Substitutions in a nanobody against a putative gamma-glutamylcyclotransferase

The target is a putative gamma-glutamylcyclotransferase from Planctomycetota.

Target sequence: MNLFTYGSLMFDEVWSRLVHGAYVKRAARLRGFARRRVQGDVYPVIVRSHDGDWVDGVVYFDIDPDDLRRLDLFEADAYDRQSHVILVEGCEEHWADAYVLKDGYRHMIHDCQWDPQWFEREALPIFLGNYRGFH

Starting nanobody, numbered sequentially along the chain: DVQLVESGGGLVQPGGSLRLSCAASESLSPFNSMAWYRQGPGEQRELVAVINLSGNTDYADSVKGRFTISRDNAKNMVYLLMSNLRPEDTAVYYCNRHLGGPWGQGTQVTVSS

The predicted pose of the binder on its target:
Amino acid sequence: MNLFTYGSLMFDEVWSRLVHGAYVKRAARLRGFARRRVQGDVYPVIVRSHDGDWVDGVVYFDIDPDDLRRLDLFEADAYDRQSHVILVEGCEEHWADAYVLKDGYRHMIHDCQWDPQWFEREALPIFLGNYRGFH
Amino acid sequence: DVQLVESGGGLVQPGGSLRLSCAASESLSPFNSMAWYRQGPGEQRELVAVINLSGNTDYADSVKGRFTISRDNAKNMVYLLMSNLRPEDTAVYYCNRHLGGPWGQGTQVTVSS
């Protein structure tokens, strides 16, 4: 199973604290979704949008079932993991799962777009301080 | 935003038990799993246990079978029940979101005869 990521999981500092395996990763795009900030938090969500909308992200290939359980626990309860077709490096279609906001949580979306460069610069240092994950 | 206050630490003999509490100032987010961390003398802070809003959990190998994380969503509380405590469990214990964030003062647990 392949996993398309569009938020905190795109960053090695987050990924390496959550998963035990090593995976091939590539730039990818998901059509028909919009990426937004969560009210009162630093994380993004994606929701269905117009067919002309795209989300830029990273796909990780062939995720081990144990690591998938760790990722599902990290993403918590606000998301459904759904299968969608993605474009890898602009041209190759692959099936991948993505974490999509549950309908019941739509009221928590901020109007602002989520900025990966802002997250890396401003949010990651606050959250990833002096600690290590399991093990 | 959300303030987290740890309590319930203390001095306990090996084999003893303690229950740590984490009080949140407002409802805990469905976007974040909650966690307990600990930091021993001269060590990095380490993840001990994690729980999501639905009650799914995971634990560090060193504490599996001895520690239990739980939560009370109506009271905005997260708990860590520690049983069969060992000297190596001596640390400052912190509550936070799974990815981490601003750290509080923590609560000291000392396991000594």

All structures and binding outcomes here are computational predictions, and none comes from an assay.

The first candidate is S33→K + R97→K. Binder S33, in CDR1, hydrogen-bonds to the backbone of target L73, while R97, in CDR3, forms a salt bridge with target D41 and touches F127. In simulations, the variant is predicted to bind less favorably than the parent sequence, meaning the best design so far. No reliable pose emerges, but lysine may be too long at 33 or a poor substitute for arginine's broad charged group at 97.

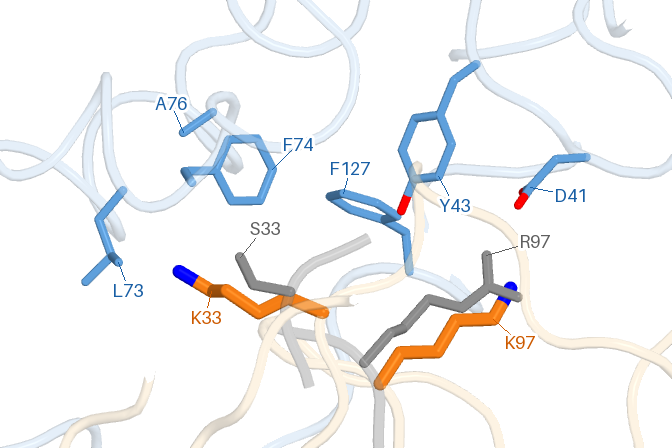
S33→K + R97→K near target D41, L73 and F127, with old side chains gray, new ones orange and target residues blue. Throughout, dashed lines are the polar contacts of just the one model drawn; the text follows the consensus of the predictions, so the two can differ.

Next comes P30→K + S54→G + L99→V. In CDR1, P30 makes backbone hydrogen bonds with target D77 and A78. In CDR2, S54 also bonds to target D77, and in CDR3, L99 nestles among target V14, Y43, F74, F127 and L128. These substitutions seem to hurt predicted binding badly. The pose is uncertain, though losing proline's rigidity, serine's hydroxyl or leucine's reach could each contribute.

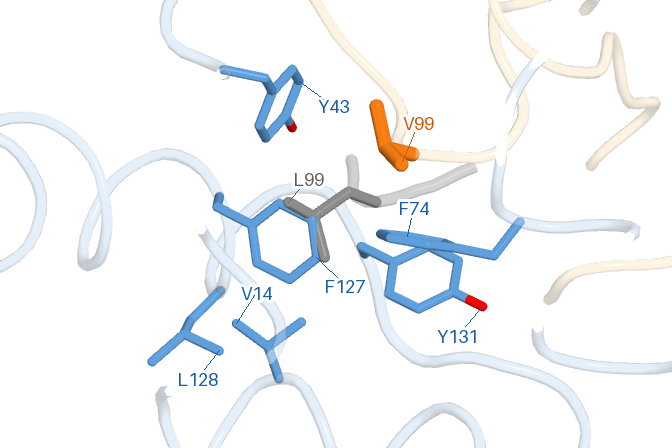
L99→V among target V14, Y43, F74 and F127.

F31→K + N52→K + R97→K + G100→W alters all three loops. Binder F31 sits among target V38, V45, A78, Y79, L101 and M108. N52 touches target L73 and D77, R97 pairs with target D41, and G100 grazes target F127 and Y131. The predicted change in binding is a large decrease. The variant cannot be placed reliably, but putting a charge into F31's largely nonpolar pocket is a plausible cost.

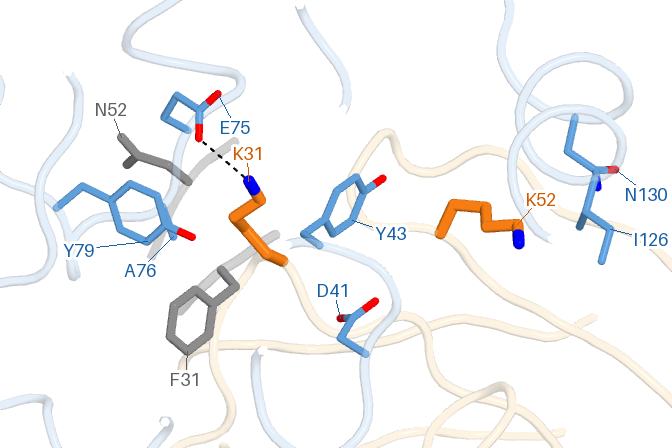
F31→K and N52→K with target D41, Y43, E75 and Y79.

In P30→S + L53→R + Y59→A, the original proline rests against target A78, Y105 and M108. In CDR2, L53 bonds through its backbone to target D77, and Y59 only brushes target F134. The variant is predicted to bind far less favorably than the parent sequence. Its contacts are unresolved, though serine may loosen a loop that proline holds in shape.

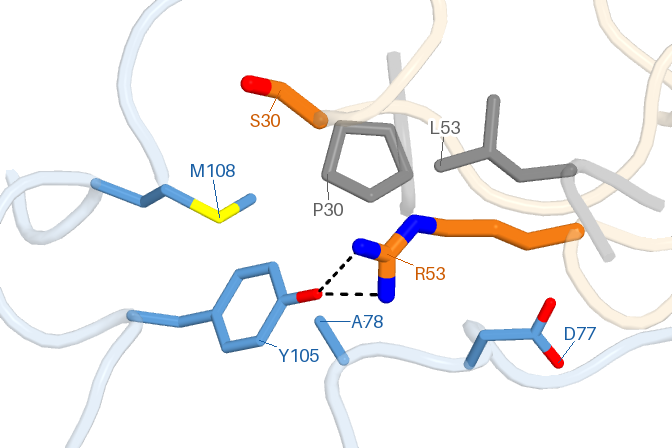
P30→S and L53→R near target D77, A78, Y105 and M108.

F31→Y + Y59→L changes the binder's pocket-filling phenylalanine and the tyrosine at the edge of target F134. The pair seems to hurt predicted binding. There is no dependable pose to inspect; the pocket may lack room or a partner for the added hydroxyl, or Y59 may support the nanobody's own structure.

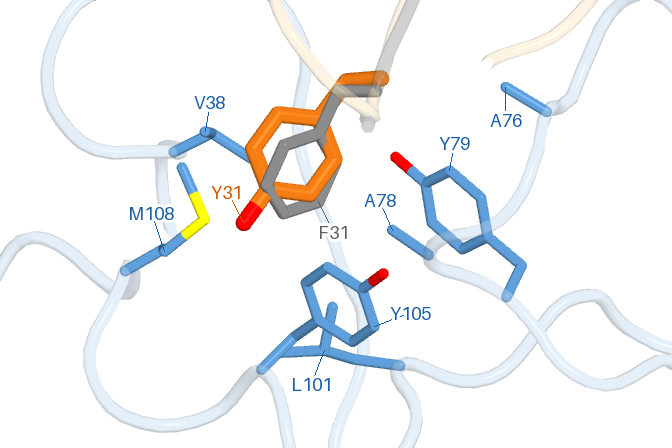
F31→Y among target V38, Y79, L101 and M108.

P30→S + G101→V replaces the proline beside target A78 and a CDR3 glycine that skims target I126 and F127. The computed effect on binding is a large decrease. The geometry is uncertain, but both substitutions alter backbone freedom, so a looser CDR1 could be responsible, with the valine's share unclear.

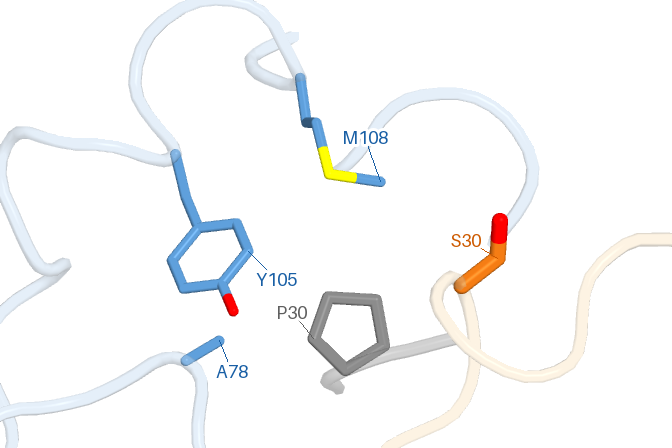
P30→S, overlaid on the parent's pose, near target A78, Y105 and M108.

P30→A + F31→Y + N32→P rewrites the CDR1 stretch lying against target A78 and Y79, including N32, which hydrogen-bonds to target D41 and touches Y43. From the simulations, this variant is expected to bind much less favorably than the parent sequence. No trustworthy pose results. Moving the proline along the loop may distort the backbone that presents residue 31 to its pocket.

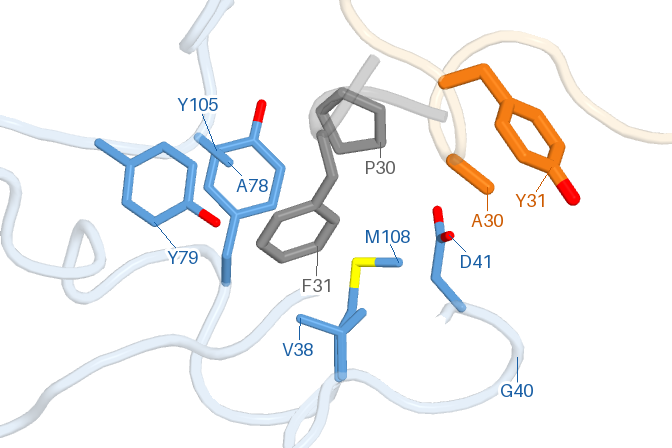
F31→Y and P30→A, overlaid on the parent's pose, near target V38, A78, Y79 and Y105.

L53→N + G100→H replaces the leucine against target D77 and the glycine that grazes target F127 and Y131. The pair seems to help predicted binding, and this candidate becomes the parent sequence. N53 keeps the backbone bond to target D77, and H100 now leans on target I126. Binder L99 trades target V14 for packing against L18 and Y131, while binder N32 loses its bond to target D41. A fuller CDR3 surface may explain the gain, although neither substitution is tested alone.

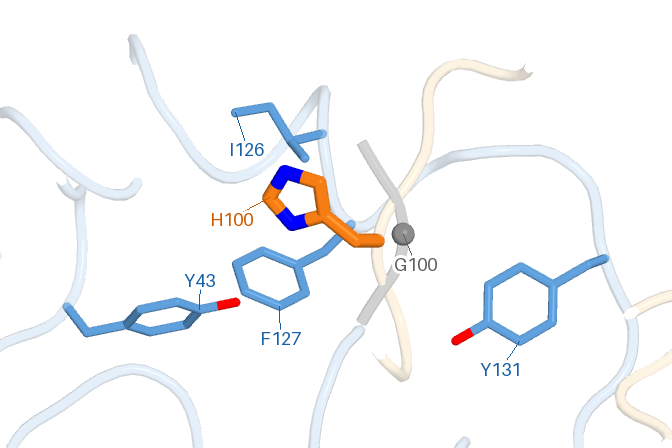
G100→H near target Y43, I126, F127 and Y131.

S33→N + N53→I + Y59→R changes the residues bonded to target L73 and D77, along with the tyrosine near target F134. The predicted change in binding is a steep decrease. N33 bonds to the backbones of target L73 and F74, but I53 loses the bond to target D77, and binder P30 loses its backbone pairing with target D77 and A78. The new bonds probably fail to repay that disruption.

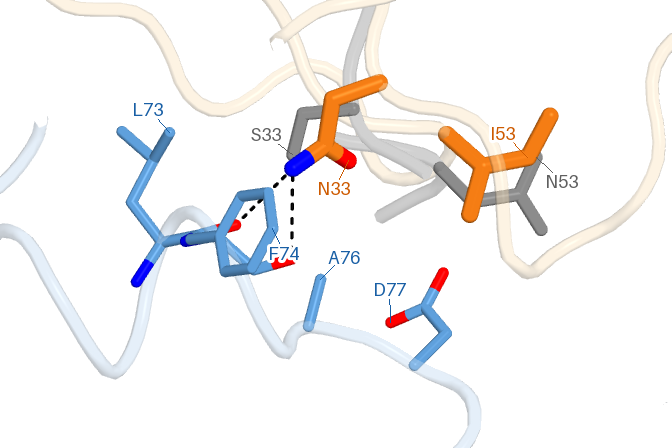
S33→N and N53→I beside target L73, F74, A76 and D77.

In N56→R + G101→V, the CDR2 asparagine lightly touches target L73, and the glycine pairs with the backbone of target I126. The variant is predicted to bind about as favorably as the parent sequence, which is retained. R56 stays peripheral, V101 shifts its backbone bond to target F127, and binder N53 loses its bond to target D77. Neither new side chain appears to add much.

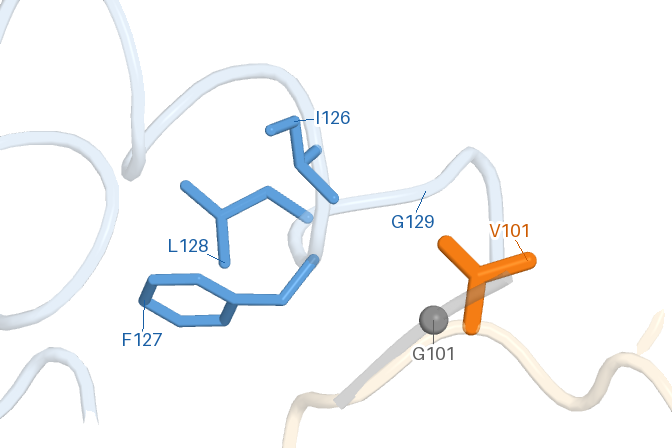
G101→V alongside target I126, F127, L128 and G129.

N52→P + N53→S + D58→E lies entirely in CDR2. Both asparagines hydrogen-bond to target D77, while D58 forms a salt bridge with target R69 and touches F134. The combination seems to hurt modelled binding severely. The pose is unresolved, but proline cannot donate N52's hydrogen bond and may bend the loop.

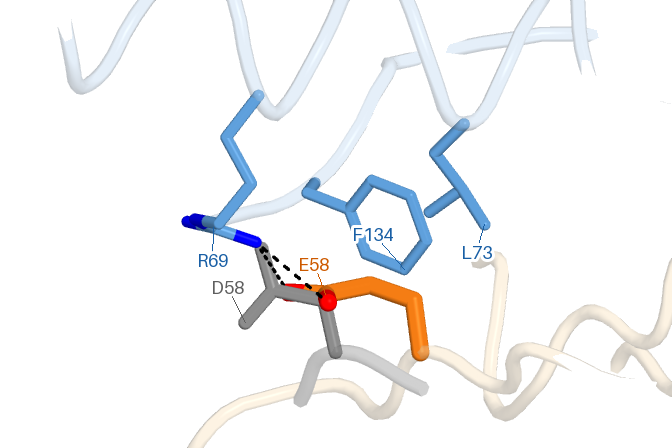
D58→E near target R69, L73 and F134.

In N52→T + T57→F + G101→V, N52 contacts target L73 and D77, its CDR2 neighbor T57 grazes target L73, and G101 bonds to target I126. The predicted change in binding is an increase, and all three substitutions enter the parent sequence. T52 keeps the bond to target D77 and packs against L73 and A76, V101 adds packing against target I126, and F57 remains marginal. The small branched side chains at 52 and 101 may fit more snugly, offsetting the loss of binder R97's salt bridge to target D41.

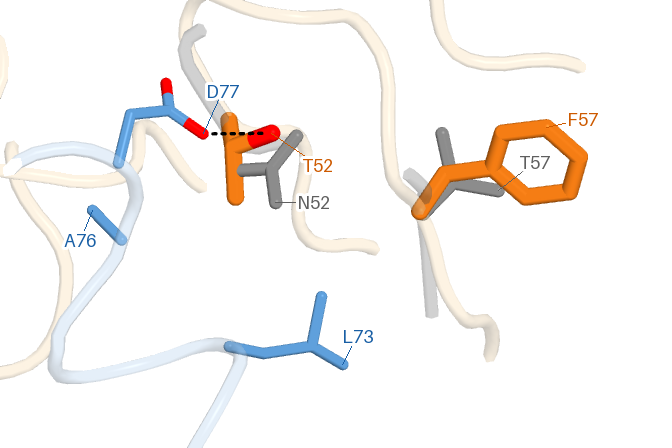
N52→T and T57→F near target L73, A76 and D77.

N53→L + H98→L + L99→I + V101→A falls mostly in CDR3. H98 touches target F74, L99 contacts target R17, L18, F74, F127 and Y131, and the backbones of N53 and V101 bond to target D77 and I126, respectively. In simulations, the variant is predicted to bind more favorably than the parent sequence, which it replaces. L98 adds contact with target L18, while I99 also reaches target V14 and L128 and pairs with the backbone of G129. A101 bonds to target F127, L53 keeps its backbone bond, and the R97 salt bridge returns. Better filling of this hydrophobic patch is the likely reason, though no single substitution can take the credit.

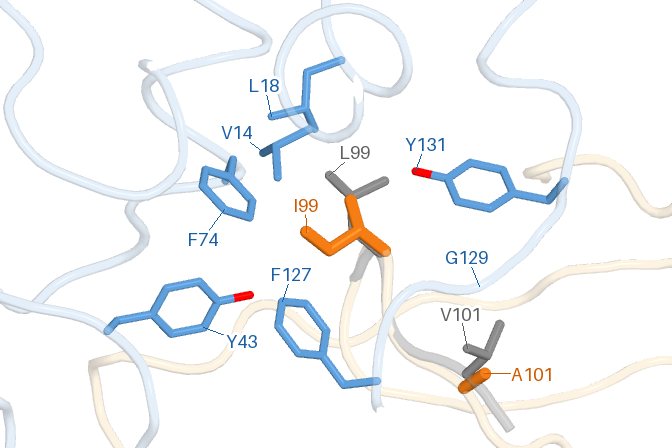
L99→I and V101→A among target V14, L18, F74, F127 and G129.

Y59→V + R97→Y replaces the tyrosine bordering target F134 and the arginine paired with target D41. Together they seem to hurt predicted binding greatly. Neither new residue holds a steady contact, and binder framework residues Y37 and R45 lose their packing against target Y131. Since an earlier parent improves without the salt bridge, this wider loosening may matter more than the lost charge.

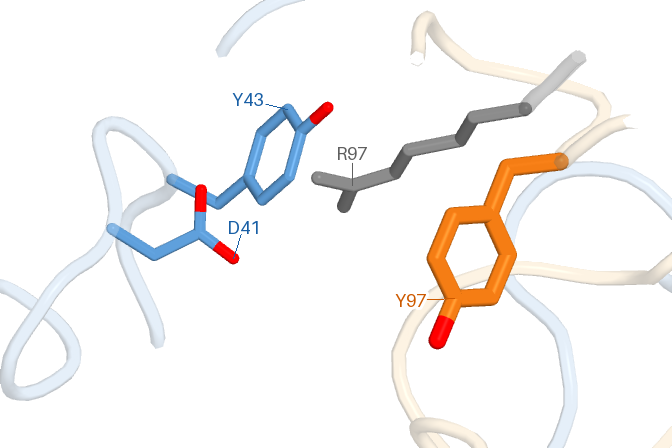
R97→Y near target D41 and Y43.

In D58→E + Y59→N, the aspartate rests on target F134 and the tyrosine just reaches it. The computed change in binding is a large decrease. E58 gains a salt bridge with target R69 and touches L73, but the framework loses packing against target Y131 and R45's backbone bond to target R132. An attractive new charge pair apparently cannot compensate for a disturbed hold on the target's C-terminal tail.

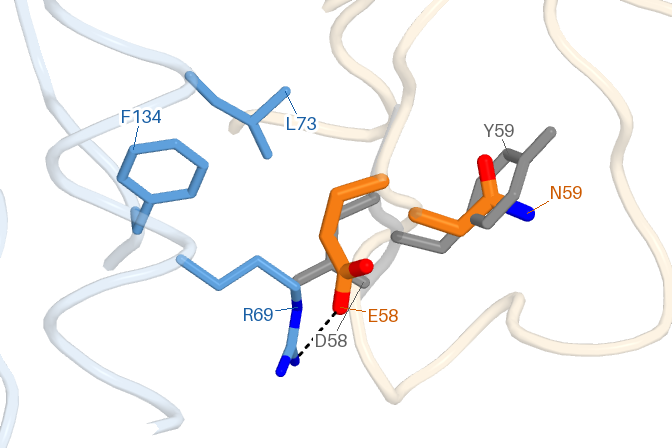
D58→E + Y59→N near target R69, L73 and F134.

L53→R + H100→L changes the leucine whose backbone bonds to target D77 and the histidine that now hydrogen-bonds to target Y43 and packs against Y43 and F127. The variant is expected to bind far less favorably than the parent sequence. R53 keeps the backbone bond, but L100 retains only target F127, and some framework packing disappears. Leucine's inability to replace histidine's polar contact is a plausible cause, though the arginine may contribute.

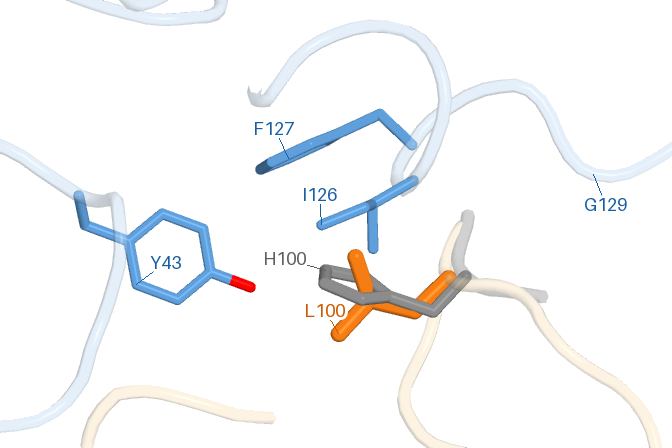
H100→L near target Y43, I126, F127 and G129.

F31→I + T52→P + I99→L alters the ring beside target Y79, the threonine bonded to target D77, and the isoleucine against target F74 and F127. The predicted change in binding is a sharp decrease, with no reliable pose. Leucine at 99 serves in earlier parents, so suspicion falls more on an underfilled pocket at 31 or the proline at 52.

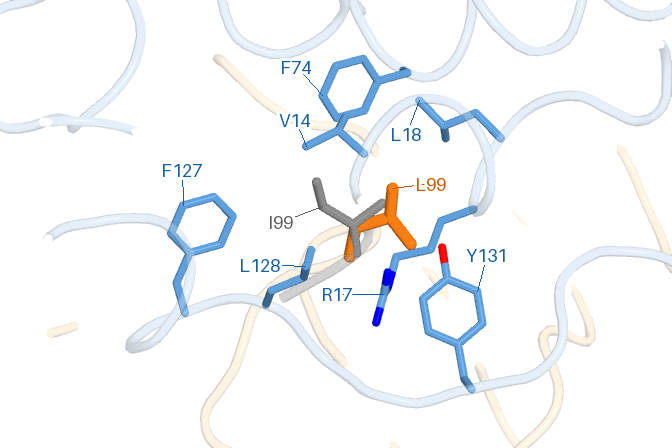
I99→L, overlaid on the parent's pose, among target V14, L18, F74 and F127.

The best design overall carries N52→T + T57→F + H98→L + L99→I + G100→H + G101→A, with position 53 back at its original leucine. It is predicted to bind far more favorably than the starting nanobody, and its interface is modelled with confidence.

Final sequence: DVQLVESGGGLVQPGGSLRLSCAASESLSPFNSMAWYRQGPGEQRELVAVITLSGNFDYADSVKGRFTISRDNAKNMVYLLMSNLRPEDTAVYYCNRLIHAPWGQGTQVTVSS

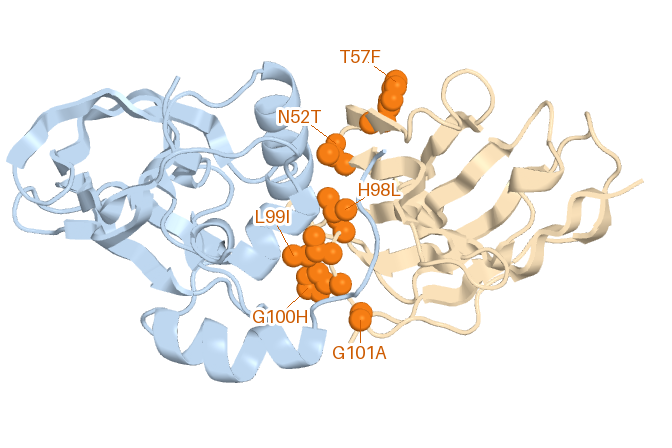
The whole final complex, with the target pale blue, the binder pale orange and side chains that differ from the start as orange spheres.

Against this target, the predictions favor a binder that fills two hydrophobic patches. In CDR1, they favor a rigid P30 beside F31, whose ring occupies the pocket around target V38, Y79 and M108. In CDR3, they favor aliphatic L98 and I99 against target L18 and F74, followed by a histidine at 100 that can bond to target Y43 and a small residue at 101 that bonds through its backbone. Polar contacts complete the fit: binder S33 meets the backbone of target L73, binder T52, S54 and the backbone of 53 gather around target D77, and binder R97 pairs with target D41. Framework residues Y37, R45 and L47 hold the target's tail from Y131 to F134.

The predictions disfavor candidates that replace P30, F31, S33 or R97, put proline at 52 or arginine at 53, or lengthen D58. Every candidate that replaces Y59 also fares worse, which its scant target contact does not explain. Because the substitutions always come in groups, these preferences are inferences, but they point toward adding nonpolar packing while preserving the backbone hydrogen bonds and framework contacts already in place.